# Lysines, Grease and a Long Loop: A Nanobody on a SPOR Domain

The surface in question is a stretch of β-strand with a greasy face, several lysines along it, and a helix and loops at its edge. It belongs to the target, a SPOR domain-containing protein from Roseobacteraceae; SPOR domains are best known for binding the bacterial cell wall. The binder is a nanobody, a single antibody domain. Every structure and every verdict on binding here is computed, and none has been measured in a laboratory.

Target sequence: MTPQKRIPLSLLGAATGLILASLATGAQAACYVEFKAKKDNPLQLFHEVVRIEGPCTQANARAQLQQRLARQGITLLKVMSVRDE

Starting nanobody: DVQLVESGGGLVQPGGSLRLSCAASGRTDGNGAKGWFRQAPGKEREFVVAIMNPSGTDDAVSLEGRFTISRDNAKNTVYLQINSLRPEDTAVYYCASMPFGSVYNPDKDPPKAYWGQGTLVTVSS

Backbone model:
Amino acid sequence: MTPQKRIPLSLLGAATGLILASLATGAQAACYVEFKAKKDNPLQLFHEVVRIEGPCTQANARAQLQQRLARQGITLLKVMSVRDE
Amino acid sequence: DVQLVESGGGLVQPGGSLRLSCAASGRTDGNGAKGWFRQAPGKEREFVVAIMNPSGTDDAVSLEGRFTISRDNAKNTVYLQINSLRPEDTAVYYCASMPFGSVYNPDKDPPKAYWGQGTLVTVSS
């Protein structure tokens, strides 16, 4: 299951901007976070995997997701795992 | 379609414990949460506890620690254990199967939940 390839794949200048050929070199690591969350009134429950930016750690995942989800009225319940892929 | 049948309700004394069962039958098609809600007379239905990863880790979200949920996948059944019963726990308890939402579209019409018909728990004083 690959739900997170819904990230914007805007590759604008990212791969080649400056170093030229050496930039198009292999897959870039990405941090994927599996989490559980809820939204009230009405109750909705979430169990998903999303991509985050920055260090691939439990602490960063919790901080980033909590802030991101709160803007949608969603309460983060638990970070289940982080995977650096 | 999924059918949910609750059982185990009844009359109990304050301080007692009770275990409710929810047997699911029919086609169960989704990764979703399974859980318990309750509705006391004159009140809105209230979330009690859910277990959100039936194929993997048993992670429960509960109203408070007196409510414990567990499951037996071989019987396609979830259980609600209610400890330290209080008169305010008197309610009809409903089992629900709730498809997960998506944080990419949290306000779209979510898939409909499936509900049992309920089992009455009365805590007499």

Numbering runs sequentially along each chain, not by an antibody scheme. On the target, the strands supply F35 to K39, Q44 to E48, V50, L77, K78 and M80. The helix adds L69 and Q72, and the loops add P42, L43 and I74. In the starting model, the nanobody's CDR3 covers most of this surface, CDR2 reaches K36, K78 and M80, and framework residues F37, F47 and V61 touch L43 and L77. This design is the first incumbent.

## 1. M52F

Problem: M52 sits in the binder's CDR2. What does the mutation M52F do to the strength of the complex?

Solution: It is predicted to weaken it greatly, so the incumbent stays. M52 lies against the target's K36 and L45. With F52 the model settles on no dependable placement, so no new contacts can be read. Both side chains are hydrophobic; perhaps the rigid aromatic ring fits less easily than flexible methionine.

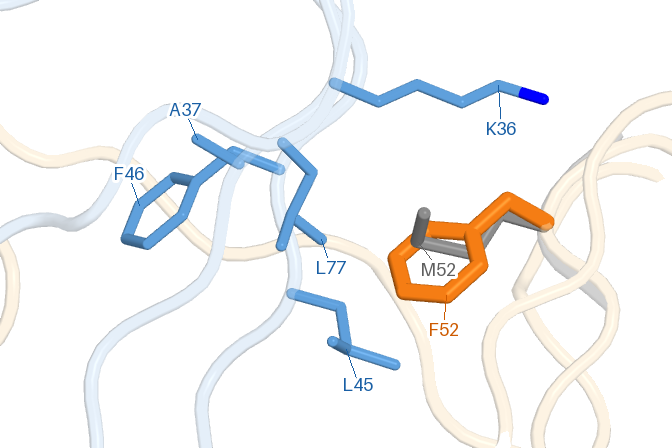
M52F laid onto the earlier design's pose, near target residues K36, A37, L45, F46 and L77, with the old side chain gray, the new one orange and the target's residues blue. Only one of the repeated predictions is pictured each time, with dashes for its possible hydrogen bonds; the text goes by what most predictions agree on, which may be fewer bonds.

## 2. F100N

Problem: F100 is in CDR3. Does the F100N substitution tend to improve or spoil binding to the target?

Solution: It tends to spoil it, by a large predicted margin, and the incumbent is kept. F100 rests on the target's L45, F46 and H47. The N100 variant yields no trustworthy pose. A likely reason is that asparagine, small and polar, cannot replace the aromatic surface that phenylalanine offers to this greasy patch.

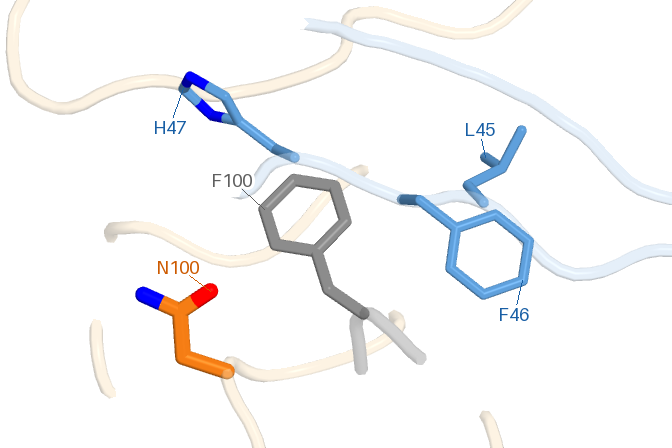
F100N laid onto the earlier design's pose, with target residues L45, F46 and H47.

## 3. N53W

Problem: N53 is the CDR2 neighbor of M52. Does N53W leave the binding affinity of the binder intact?

Solution: No, affinity is predicted to drop sharply, and the incumbent remains. N53 makes no lasting contact with the target, so no known interaction is being removed. The W53 variant has no reliable modelled pose. Tryptophan is far larger than asparagine, and its bulk may be hard to accommodate here.

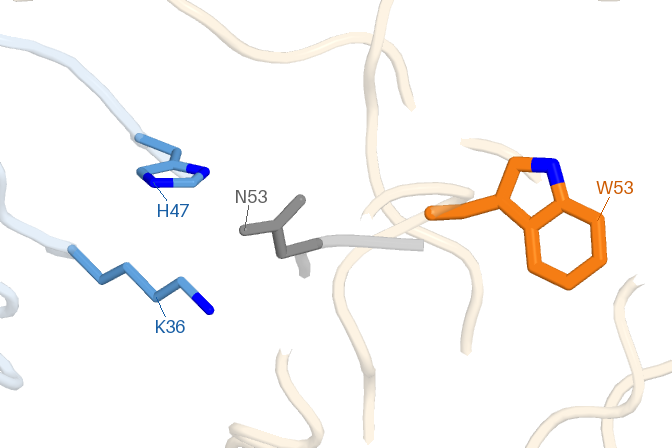
N53W laid onto the earlier design's pose, with target residues K36 and H47.

## 4. F100S

Problem: Back at F100 in CDR3, what does F100S do to the strength of the complex?

Solution: The prediction is a much weaker complex, and the incumbent holds. The contacts at stake are again those of F100 with the target's L45, F46 and H47, and S100 gives no pose from which to read replacements. Serine is even smaller than asparagine and also polar, so the same inference fits both variants: this spot seems to need a large hydrophobic group.

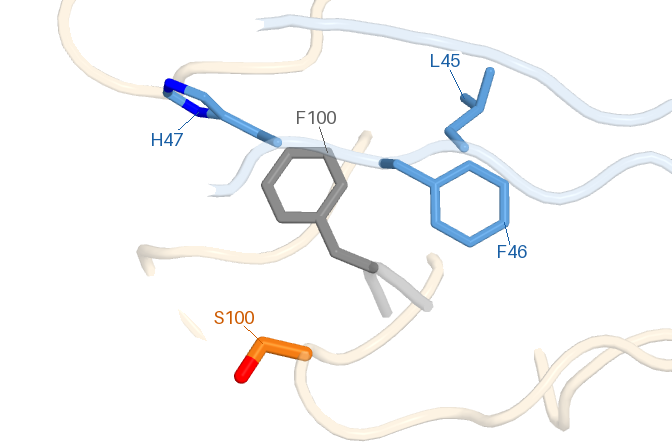
F100S laid onto the earlier design's pose, with target residues L45, F46 and H47.

## 5. G101S

Problem: G101 follows F100 in CDR3. I would appreciate knowing whether the G101S substitution tends to improve or spoil binding to the target.

Solution: It is expected to spoil it, plainly though not drastically; the incumbent stays. G101 pairs with the target's L45 through a hydrogen bond, backbone to backbone. The S101 variant has no well-defined pose, so the fate of that bond is unknown. Glycine has no side chain, and even serine's small one may crowd this close pairing.

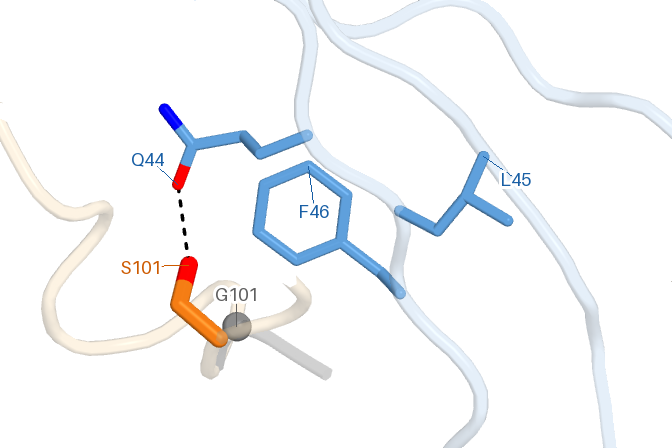
G101S beside target residues Q44, L45 and F46.

## 6. Y104P

Problem: Y104 lies further along CDR3. Is the binder's affinity left intact by Y104P?

Solution: No, a large drop in affinity is predicted, and the incumbent is retained. Y104 leans on the target's V50. P104 leaves the model without a settled pose. The mutation removes a large aromatic side chain and introduces a rigid proline, and either change could be responsible.

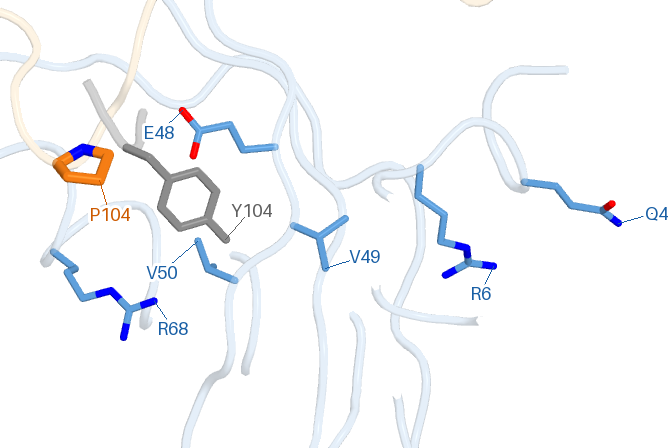
Y104P near target residues Q4, R6, E48, V49, V50 and R68.

## 7. S102N

Problem: S102 lies between G101 and V103 in CDR3. What does S102N do to the strength of the complex?

Solution: It weakens it, according to the prediction, by a clear margin, and the incumbent stays. S102 hydrogen-bonds to the target's E48. N102 could in principle hydrogen-bond too, but its variant has no pose firm enough to show whether it does. Since both residues are polar, asparagine's greater size is the more likely difficulty.

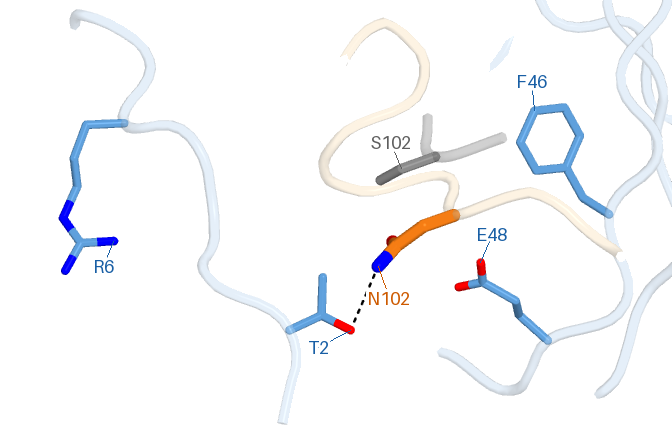
S102N near target residues T2, R6, F46 and E48.

## 8. D59S

Problem: D59 sits in CDR2. Does the D59S substitution tend to improve or spoil binding?

Solution: It tends to spoil it, with a large predicted loss, so the incumbent is unchanged. D59 forms salt bridges with the target's K36 and K78 and also touches M80. S59 gives no dependable pose. Serine is polar but uncharged, so it cannot form a salt bridge with either lysine, which probably accounts for much of the loss.

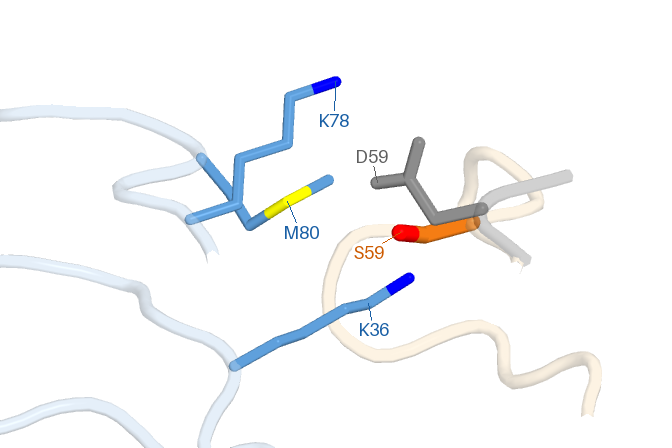
D59S laid onto the earlier design's pose, with target residues K36, K78 and M80.

## 9. V103I

Problem: V103 is in the middle of CDR3. Does V103I leave the binding affinity of the binder intact?

Solution: No, affinity is predicted to fall clearly, and the incumbent remains. Here the pose can be read. V103 nestles among the target's F35, F46, L69 and I74, while its backbone hydrogen-bonds to E48 and Q72. I103 keeps all of this and also touches E48. The losses are next door: S102 gives up its hydrogen bond to E48, and Y104 its contact with V50. Isoleucine's slightly larger side chain may be displacing these neighbors.

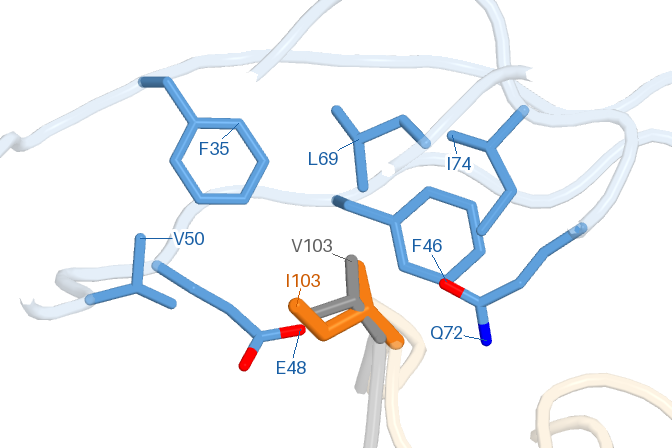
V103I among target residues F35, F46, E48, V50, L69, Q72 and I74.

## 10. M98L

Problem: M98 stands near the start of CDR3. What does M98L do to the strength of the complex?

Solution: The complex is expected to be plainly weaker, and the incumbent stays. M98 touches the target's L45, and L98 touches it too. Both side chains are hydrophobic and similar in size, so the listed contacts do not explain the result.

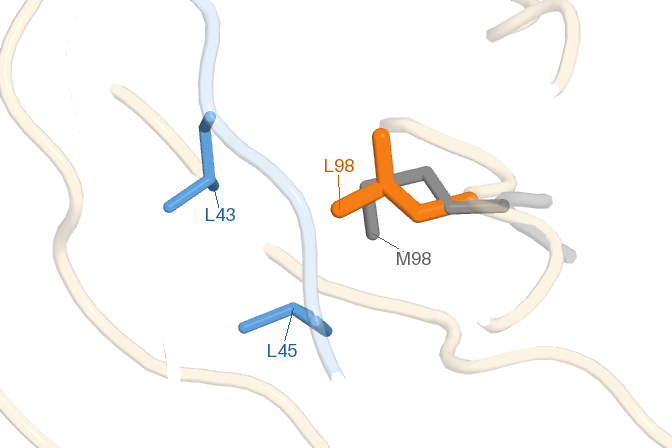
M98L beside target residues L43 and L45.

## 11. D59N

Problem: D59 in CDR2 comes up again. Would the D59N substitution tend to improve binding to the target, or spoil it?

Solution: It tends to spoil it, and the predicted loss is large; the incumbent holds. The same salt bridges to the target's K36 and K78 are at stake, and N59 gives no settled pose. Asparagine is close to aspartate in size but carries no charge. That makes this the cleaner comparison, and it points to the negative charge as what matters.

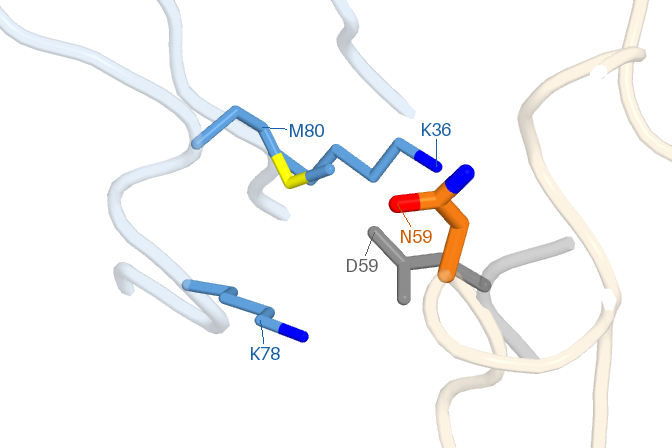
D59N near target residues K36, K78 and M80.

## 12. D109G

Problem: D109 lies toward the end of CDR3. Is affinity left intact by D109G?

Solution: No, affinity is actually predicted to increase, by a clear margin. This variant becomes the new incumbent, and G109 is carried forward. D109 has no lasting contact with the target, and G109 only grazes Q44, so direct contacts explain little. Losing the side chain may simply give the loop more freedom to settle.

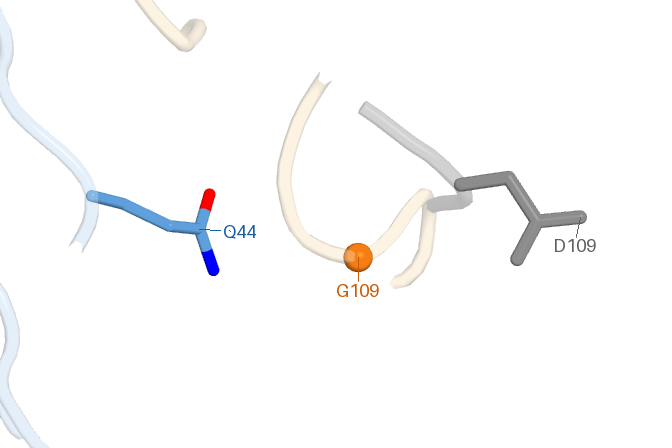
D109G beside target residue Q44.

## 13. G101R

Problem: With G109 now in place, what does G101R do to the strength of the complex?

Solution: It is predicted to weaken it severely, so the incumbent with G109 stays. G101 is the residue paired backbone to backbone with the target's L45, and R101 leaves no reliable pose. Arginine is much larger than serine, which also fared badly here, so both variants fit the idea that this position has little room for a side chain.

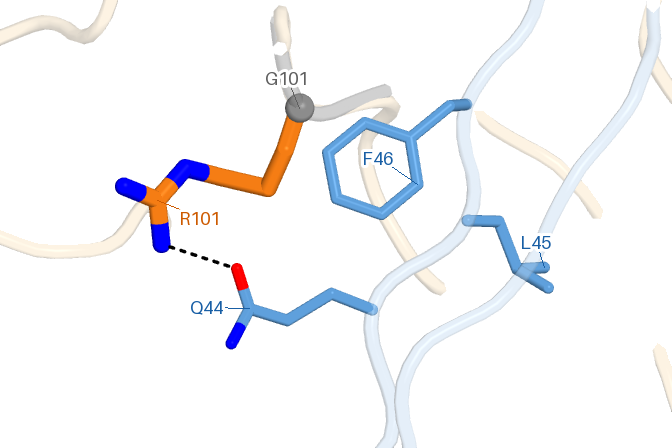
G101R beside target residues Q44, L45 and F46.

## 14. M52F

Problem: The CDR2 mutation M52F returns, this time alongside G109. Does the substitution tend to improve or spoil binding to the target?

Solution: It tends to spoil it, in a clear predicted loss, and the incumbent is kept. This time the pose is readable. F52 keeps M52's contacts with the target's K36 and L45 and gains one with L77. More contact does not bring a better prediction, and the contacts do not say why.

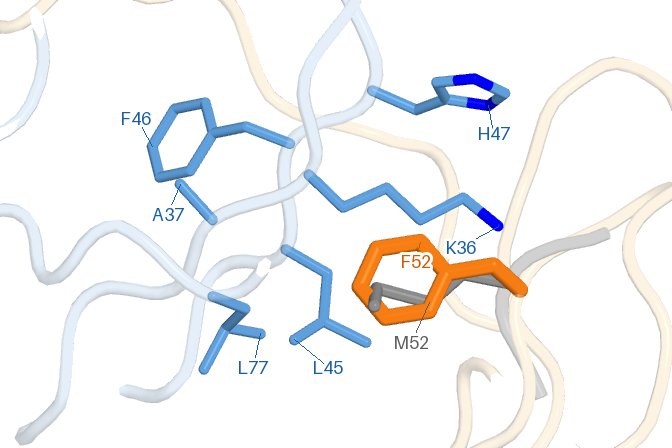
M52F near target residues K36, A37, L45, F46, H47 and L77.

## 15. D59W

Problem: Does D59W, in CDR2, leave the binding affinity of the binder intact?

Solution: No, affinity is predicted to drop by a wide margin, and the incumbent remains. W59 lies against the target's K36, L77 and K78, so it still meets both lysines. What disappears is the pair of salt bridges, along with the touch on M80. Tryptophan has surface to offer but no negative charge, and that agrees with the serine and asparagine variants.

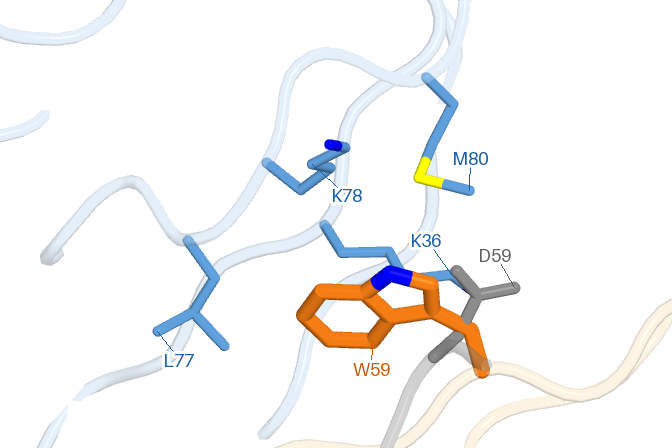
D59W near target residues K36, L77, K78 and M80.

## 16. G109L

Problem: G109, in CDR3, is itself a product of an earlier mutation. What does G109L do to the strength of the complex?

Solution: It weakens it, by a clear margin in the prediction, and the incumbent keeps G109. Both G109 and L109 only graze the target's Q44, so the contacts do not separate them. Leucine, like the original aspartate, is bulkier than glycine, so a preference for a minimal side chain would fit all three residues.

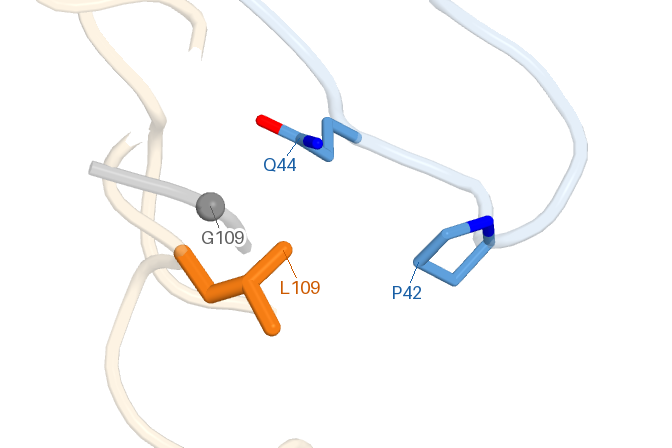
G109L near target residues P42 and Q44.

## 17. P106A

Problem: P106 sits in CDR3, three positions before G109. Does the P106A substitution tend to improve or spoil binding to the target?

Solution: It tends to improve it, and the predicted gain is large. The variant becomes the incumbent, carrying both A106 and G109. In the previous incumbent, P106 has only a faint touch on the target's Q72. A106 hydrogen-bonds to Q44 through its backbone and rests on F46. The gain comes despite losses elsewhere, as F37 leaves L43 and V61 leaves L77. Alanine is smaller and less rigid than proline, which may let the loop settle closer.

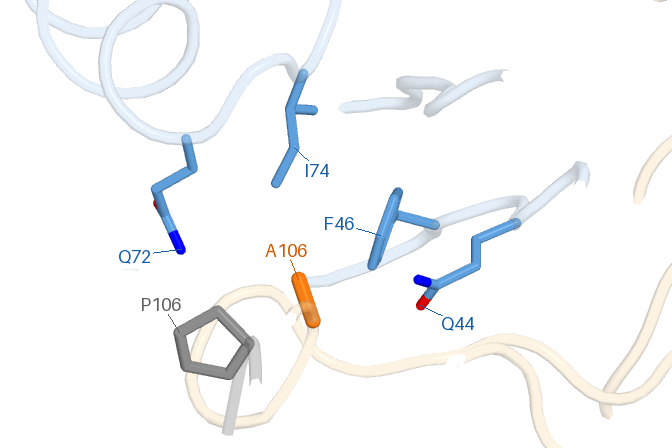
P106A near target residues Q44, F46, Q72 and I74.

## The best design

The last incumbent is the best of the series, predicted to bind far better than the starting nanobody. It differs from it by two mutations, P106A/D109G.

Final nanobody: DVQLVESGGGLVQPGGSLRLSCAASGRTDGNGAKGWFRQAPGKEREFVVAIMNPSGTDDAVSLEGRFTISRDNAKNTVYLQINSLRPEDTAVYYCASMPFGSVYNADKGPPKAYWGQGTLVTVSS

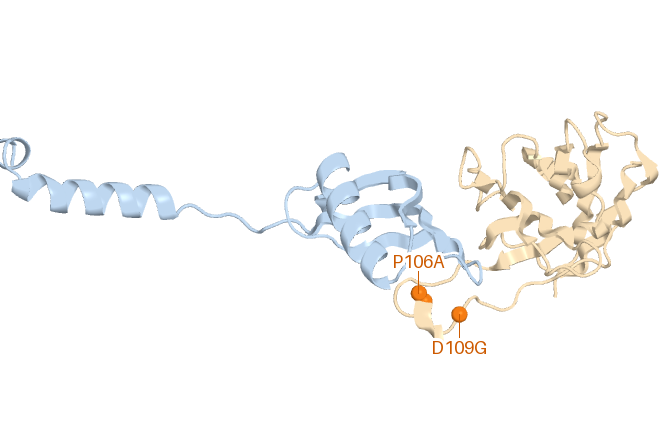
The whole final complex, with the target in pale blue, the binder in pale orange, and the side chains that differ from the start as orange spheres.

## What this target wants from a binder

The predictions favor a negative charge from CDR2 facing the target's K36 and K78. D59 supplies it, and serine, asparagine and tryptophan all fare much worse there. Nearby, M52 is best left as methionine, since phenylalanine loses in both backgrounds, and a tryptophan at N53 is best avoided.

CDR3 carries most of the interface. Position 100 wants a large aromatic group against L45, F46 and H47, not a small polar one. Position 101 wants glycine, which pairs with L45. S102 and V103 suit their places by E48 and in the pocket of F35, F46, L69 and I74, where even modest enlargement is predicted to cost affinity. Y104, against V50, should not become proline. M98 is preferred over leucine, for reasons the contacts do not show.

Toward the end of CDR3, the predictions favor small residues: alanine over proline at 106, and glycine over aspartate or leucine at 109. The benefit of A106 is seen only with G109 already present, so its value alone is unknown. The wider lesson is to keep the charge and the aromatic anchor, avoid bulk where the chains run close, and not assume that an extra contact means a stronger complex.